Engineer: The target is a copper(I)-binding protein from Jannaschia. Its site is a set of strands rich in methionine, bordered by loops and a helix.

Target sequence: MFRTAIVTLFAAFAAFPATADMKALGDIHIEGPMLRATPPNAPVAGGFVTIVNHGETDDTLVSASIEGPLAERVELHEMTMNEGVMTMSEVAGGIAIPAGETVILAPGGLHLMLMGLTEPLTAGDTHLVTLTFAEAGDVTIGFPVLTLGEIRAKAAEDATMDHSGEGHGDGGHMKHGN

Starting minibinder, 72 residues: ELRLRFPGRDIDVELVQEGDGVRLKEKRDDLTEEQLERIAGYYLVMMGVPEDEEAARREYERVLAELRRAVQ

Predicted structure:
């Protein structure tokens, strides 16, 4: 058996990790979903995912939910640092996913927050989370539970891949002089 | 030396962290045990440590105990 092409990668754009953690909803692609393992009795947990909008229409991640009795609700949160104050707050109105952009929910930034956990999240388990987009609709995908060390290692791996030059800071909307 | 804010309608608090000590910036007699548990959980998510489950349990319990002193 040959490793030809693999090697040289056009297989390299398949440098995405395992297949079960990627899903498409029209032009919205969901990559690298993860939940952080928690200690017993902790009532909240963080969740992470990368969202790619391959389309020409802006979208918004407006909400998320988890099925079953695992948590009372999921909130969208953001961590920011400003003048020596680290703030974690809910993102009202959802998380913008501009056309052509990649939006990363990761430790230290935008993230999901599972609220009112009824049991700890154990590394090695997988839980179904539904993401709701204003334009694209709903998608349900398995979020594996990882340790924080595993999540950081995966985030470092993803950062070395080609993220295109346009982070979400440079927006899917160009100004055309109007 | 680090200030940590958790703004919200039912929990709006600020913590001060120096080294590995943490406390509410102001005494609060209006926080319930459930709210203290959530604040300790928020802290653990914000600070992102420790990386293993047993150490995380100890840190959660330590932070919760420190926060409980602020409501006495």
């Amino acid at each position: 058996m040959f490793r030809t092409a693999i090697v040289t990668l056009f297989a390299a754009f398949a440098a995405f990790p395992a297949t079960a953690d990627m899903k498409a909803l029209g032009d919205i692609h969901i990559e690298g979903p993860m939940l952080r393992a928690t200690p017993p009795n902790a009532p909240v947990a963080g969740g992470f995912v990368t969202i790619v909008n391959h389309g020409e229409t802006d979208d918004t991640l407006v909400s998320a939910s988890i099925e079953g009795p695992l948590a009372e609700r999921v909130e969208l949160h953001e961590m920011t640092m400003n003048e020596g104050v680290m703030t974690m707050s809910e993102v009202a109105g959802g998380i913008a996913i501009p056309a052509g952009e990649t939006v990363i929910l990761a430790p230290g930034g935008l993230h999901l927050m599972l609220m009112g956990l009824t049991e700890p999240l154990t590394a090695g388990d997988t839980h179904l989370v539904t993401l709701t987009f204003a334009e694209a609709g709903d998608v349900t995908i398995g979020f594996p539970v990882l340790t924080l060390g595993e999540i950081r290692a995966k985030a470092a791996e993803d950062a070395t891949m080609d993220h295109s030059g346009e982070g979400h800071g440079d927006g899917g909307h160009m100004k055309h002089g109007n | 030396e680090l200030r940590l804010r958790f703004p919200g309608r039912d929990i709006d608090v600020e913590l001060v962290q120096e080294g590995d000590g943490v406390r509410l910036k102001e005494k609060r007699d209006d926080l319930t045990e459930e709210q203290l548990e959530r604040i300790a959980g928020y802290y653990l998510v914000m600070m992102g440590v420790p990386e293993d489950e047993e150490a995380a349990r100890r840190e959660y319990e330590r932070v919760l105990a420190e926060l409980r002193r602020a409501v006495q």

How does the binder sit?

Analyst: Its first strand pairs with the target strand around M86 and M88, its first helix lies across target M79, M113 and M115, and its second helix meets the target loop from P39 to P43. All structures and binding effects here are computed estimates, with no experimental test behind them.

Engineer: What does M46->E do in the binder's first helix?

Analyst: It is predicted to diminish binding sharply. Binder M46 nestles against target M79, M86, T87 and M88, whereas the glutamate variant cannot be placed reliably. Burying a charge among methionines is probably costly. The starting design remains the baseline.

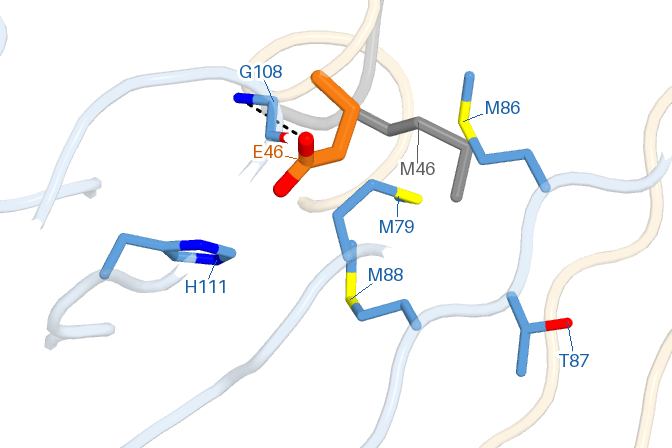
M46->E near target M79, M86, T87 and M88, with the old side chain gray, the new one orange and target residues blue. Dashes in these pictures mark polar contacts in a single prediction; some don't hold up in repeat predictions, and the text doesn't count them.

Engineer: And L4->F, in the first strand?

Analyst: Predicted affinity falls steeply, so leucine stays. It only grazes target M86, while phenylalanine presses against it. Binder R9 gains salt bridges to target E75 and E90 but approaches the positive R73, and binder M46 loses target T87. The ring may shift the fit, though these contacts don't explain so large a drop.

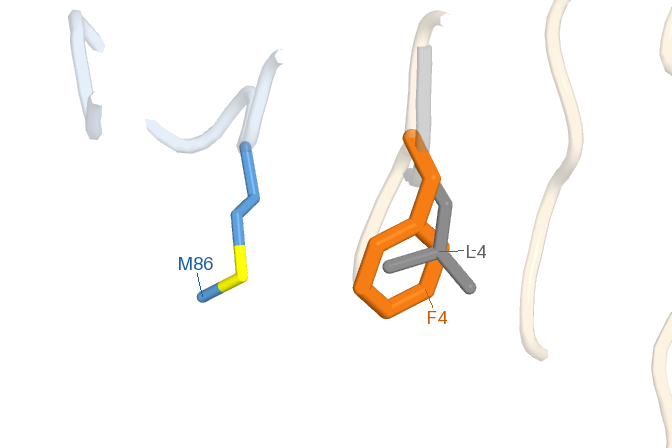
L4->F beside target M86.

Engineer: How about R38->W in the first helix?

Analyst: That variant is predicted to bind far worse and is set aside. The arginine lies near target R73, a like charge, yet replacing it with tryptophan leaves no dependable binding arrangement. The cause is unclear; the bulky ring may fit poorly.

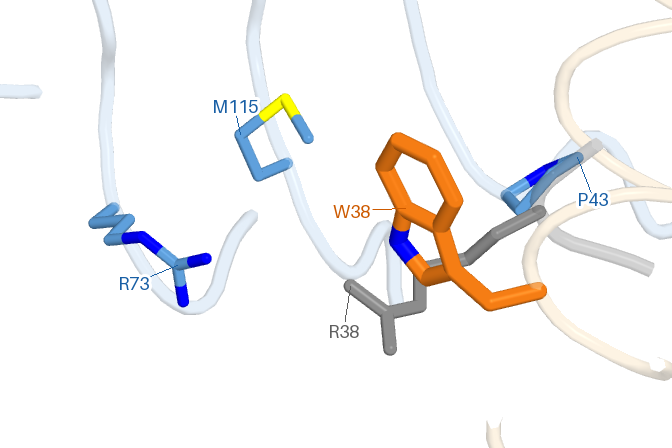
R38->W with target P43, R73 and M115.

Engineer: What happens with R5->M in the first strand?

Analyst: It is predicted to be strongly deleterious, and the baseline stands. Binder R5 lies against target V85 and T87, with backbone hydrogen bonds to M86 and M88. Methionine could make the same backbone bonds, but the variant's placement is uncertain, suggesting that the arginine side chain helps support the pairing.

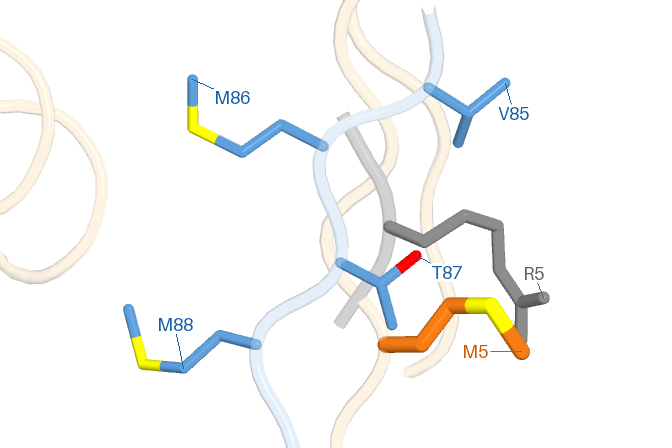
R5->M alongside target V85, M86, T87 and M88.

Engineer: What about E53->K in the second helix?

Analyst: Predicted affinity falls a long way, so glutamate is retained. It merely brushes target T38, L121, T122 and A123, and the lysine variant has no trustworthy docked position. Such light contacts don't explain the loss, though reversing the charge might disturb the binder itself.

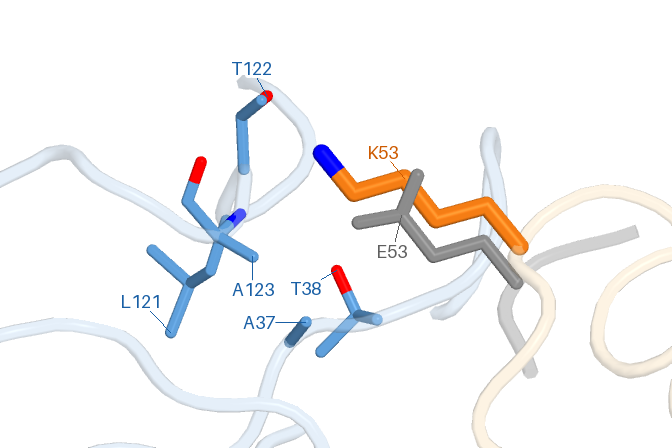
E53->K, laid onto the earlier design's pose, near target T38, L121, T122 and A123.

Engineer: How does P7->S fare in the first strand?

Analyst: It is predicted to boost binding and becomes the baseline. Proline rests against target T87 and S89; serine instead forms backbone hydrogen bonds with target M88 and E90. Proline lacks a backbone NH, so replacing it plausibly lets the strand pairing extend. Binder R9 also gains contact and a salt bridge with target E75 while nearing R73, and binder R5 loses its contact with target V85.

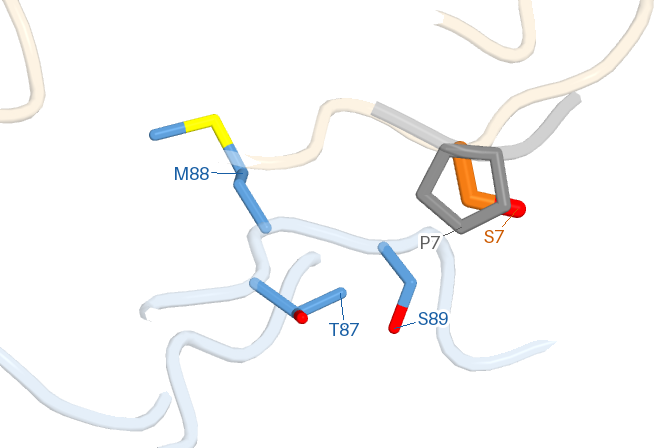
P7->S beside target T87, M88 and S89.

Engineer: On that baseline, what does A56->Q do in the second helix?

Analyst: It is predicted to be neutral and isn't kept. Either side chain touches target P39, a contact that binder L44 gains and binder Y60 loses. Binder E51 trades a hydrogen bond to the backbone of target G149 for contact with L148 and a salt bridge to R152. These shifts may cancel out.

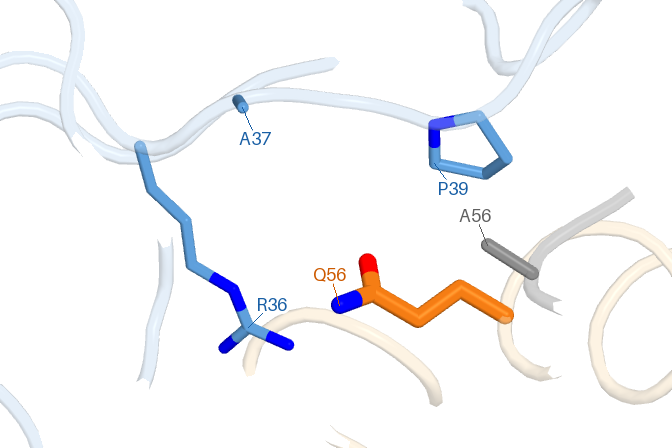
A56->Q with target R36, A37 and P39.

Engineer: And G8->L in the first strand?

Analyst: Predicted affinity rises, and the baseline now carries P7->S + G8->L. Glycine has no lasting contact, while leucine fits against target H77, M88, S89 and E90. Binder V45 also reaches target G46. The newly covered surface apparently outweighs the loss of binder S7's backbone bond and binder R9's packing, both with target E90.

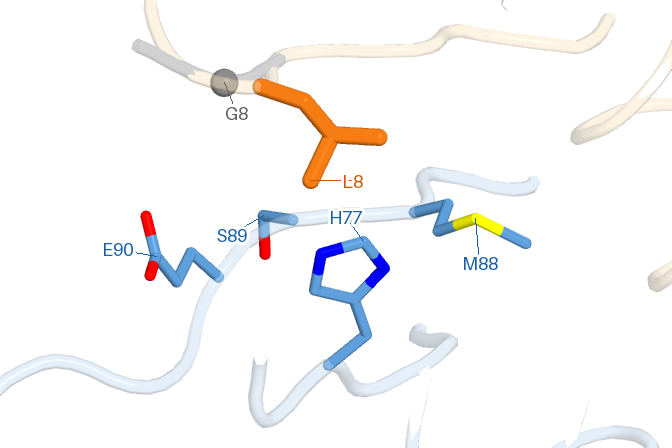
G8->L among target H77, M88, S89 and E90.

Engineer: What if A56->Q is made on this baseline?

Analyst: Predicted binding is again about level, so alanine stays. Alanine sits against target P39, whereas glutamine only skims R36, A37, P39 and L148. Binder L44 gains target P39, but binder V45, E51 and E53 lose their links to target A45, G149 and P40, respectively. The longer side chain seems to find no firm partner.

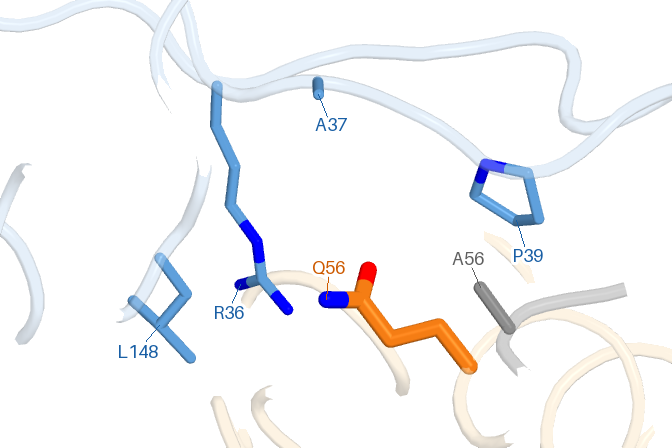
A56->Q near target R36, A37, P39 and L148.

Engineer: What about its neighbor, R57->Y?

Analyst: Predicted affinity hardly moves, and the baseline holds. Arginine and tyrosine both lean on target P40, so the ring appears to offer nothing beyond what arginine's long side chain supplies.

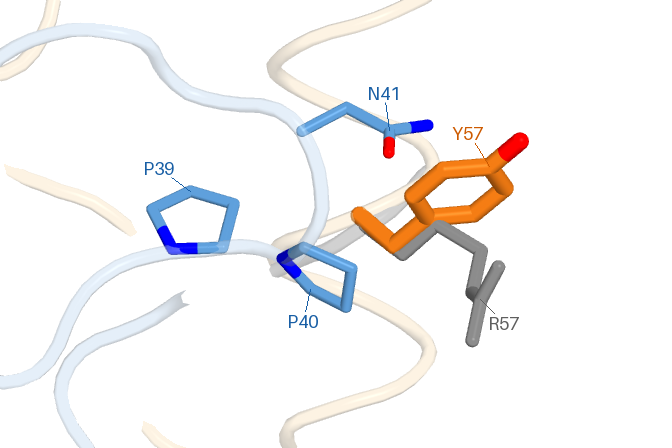
R57->Y beside target P39, P40 and N41.

Engineer: How does V45->I do in the first helix?

Analyst: It is predicted to bind about as well and isn't adopted. Both residues hydrogen-bond through their backbone to target R36 and touch A45 and M113. Isoleucine exchanges target G46 for V44, and binder R9 regains packing with target E90. The extra carbon seems mainly to redistribute contact.

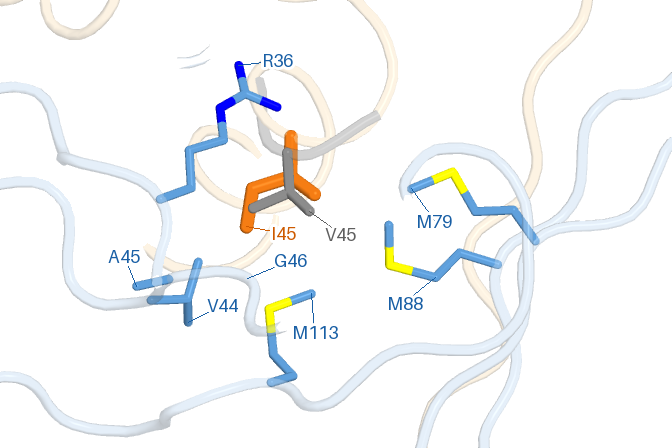
V45->I with target R36, V44, A45, G46 and M113.

Engineer: And Y42->F in the same helix?

Analyst: The substitution is predicted to be neutral, so tyrosine remains. Either ring lies against target V44, M88, M113 and M115, suggesting that the hydroxyl is dispensable on this hydrophobic patch. Meanwhile, binder R38 nears target R73, and binder V45 loses target G46.

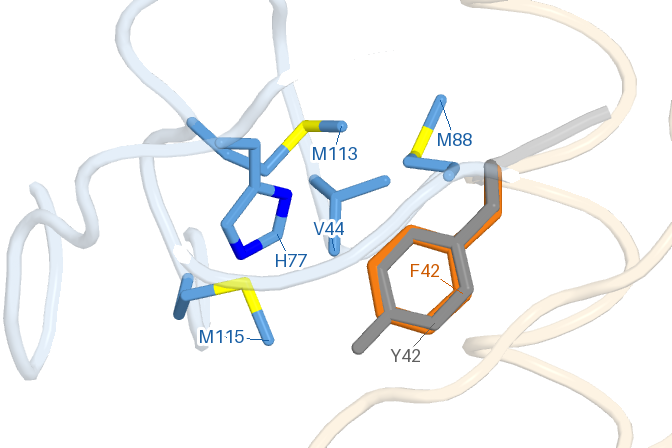
Y42->F among target V44, M88, M113 and M115.

Engineer: What does P50->A do in the loop between the helices?

Analyst: It leaves predicted binding essentially unchanged and isn't carried forward. Proline has no persistent contact, and alanine just grazes target R36 and L148. Binder L44 gains target P39, and binder E53 hydrogen-bonds to the backbone of target A123. Perhaps offsetting this, binder V45 loses target A45 and G46, and binder E51 loses its bond to target G149.

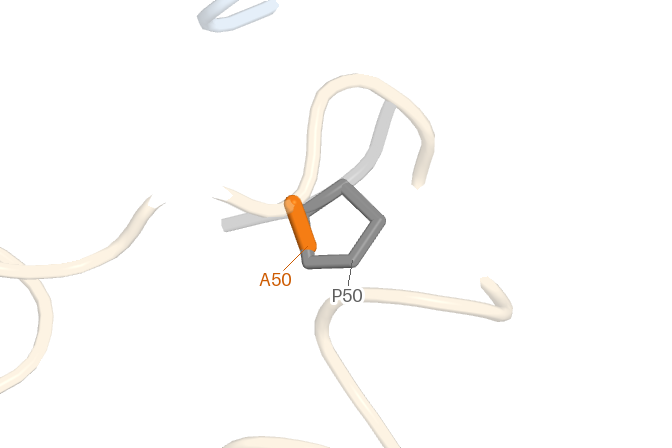
P50->A, with no target residue close enough to be drawn.

Engineer: What comes of R57->Q in the second helix?

Analyst: Predicted affinity stays level, and so arginine remains. Glutamine keeps the contact with target P40, as tyrosine does, so that contact seems not to require a positive charge.

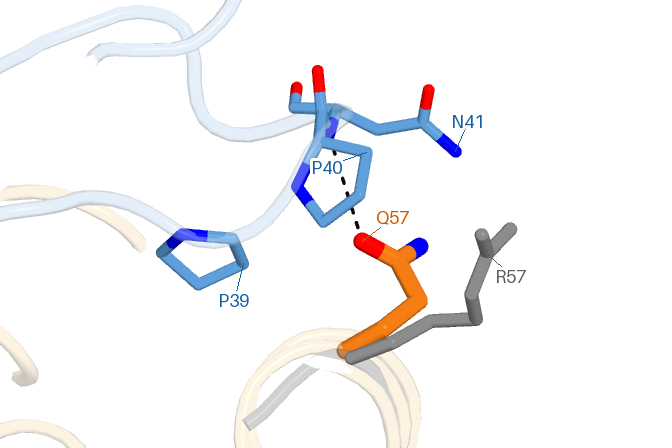
R57->Q near target P39, P40 and N41.

Engineer: And R3->M in the first strand?

Analyst: This round is predicted to be neutral, leaving the baseline alone. Methionine preserves both the contact with target V85 and the backbone pairing with M86. The same exchange is heavily penalized at binder R5, so tolerance varies even along one strand.

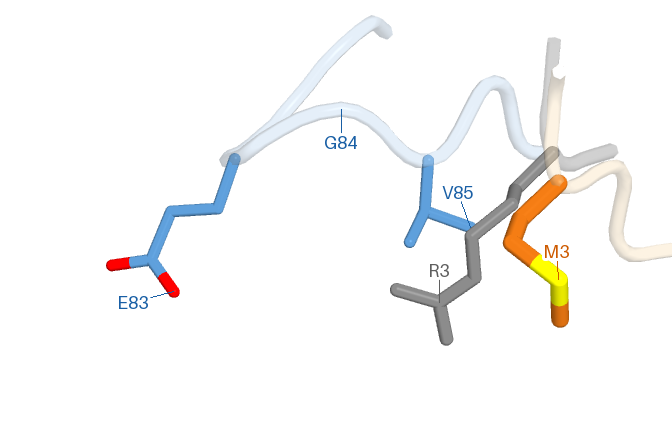
R3->M beside target E83, G84 and V85.

Engineer: What about V45->Y in the first helix?

Analyst: It is predicted to bind about equally, and valine stays. Tyrosine retains the backbone bond to target R36 and contact with G46 and M113. It gives up target A45 but reaches F48, M79, M88 and H111, hydrogen-bonding to that histidine. Binder V49 gains target P39, while binder R38 nears target R73 and binder E51 loses its bond to target G149. Accommodating the ring may cost as much as its wider reach gains.

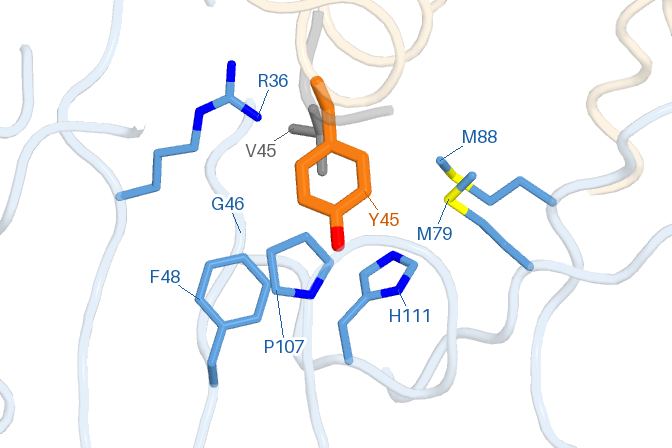
V45->Y with target R36, G46, F48, M79, M88 and H111.

Engineer: Which design comes out best overall?

Analyst: The one carrying P7->S + G8->L. It is predicted to bind far better than the start, with a confidently modeled interface.

Final sequence: ELRLRFSLRDIDVELVQEGDGVRLKEKRDDLTEEQLERIAGYYLVMMGVPEDEEAARREYERVLAELRRAVQ

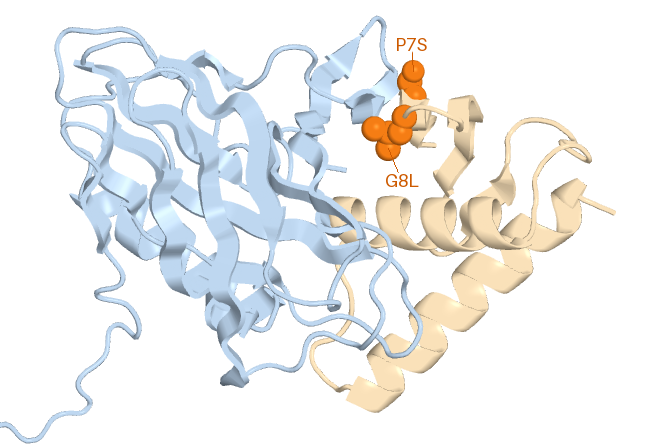
The whole final complex, with the target pale blue, the binder pale orange and the side chains from P7->S + G8->L as orange spheres.

Engineer: So what does this target want from a binder?

Analyst: The predictions favor a strand whose backbone, at binder positions 3, 5 and 7, pairs with target M86 and M88. They prefer arginine to methionine at 5, serine to proline at 7, and a hydrophobic leucine to glycine at 8, against target H77 and M88.

In the binder's first helix, they favor nonpolar surface over the target's methionines: an aromatic ring at 42, valine or a larger side chain such as isoleucine or tyrosine at 45, and methionine at 46. Binder A56, R57 and Y60 cover the target loop around P39 and P40, with some freedom at 56 and 57.

On the starting design, they argue against a negative charge at binder position 46, bulky rings at 4 and 38, and charge reversal at 53. Extra contacts or salt bridges alone do not ensure that predicted affinity rises.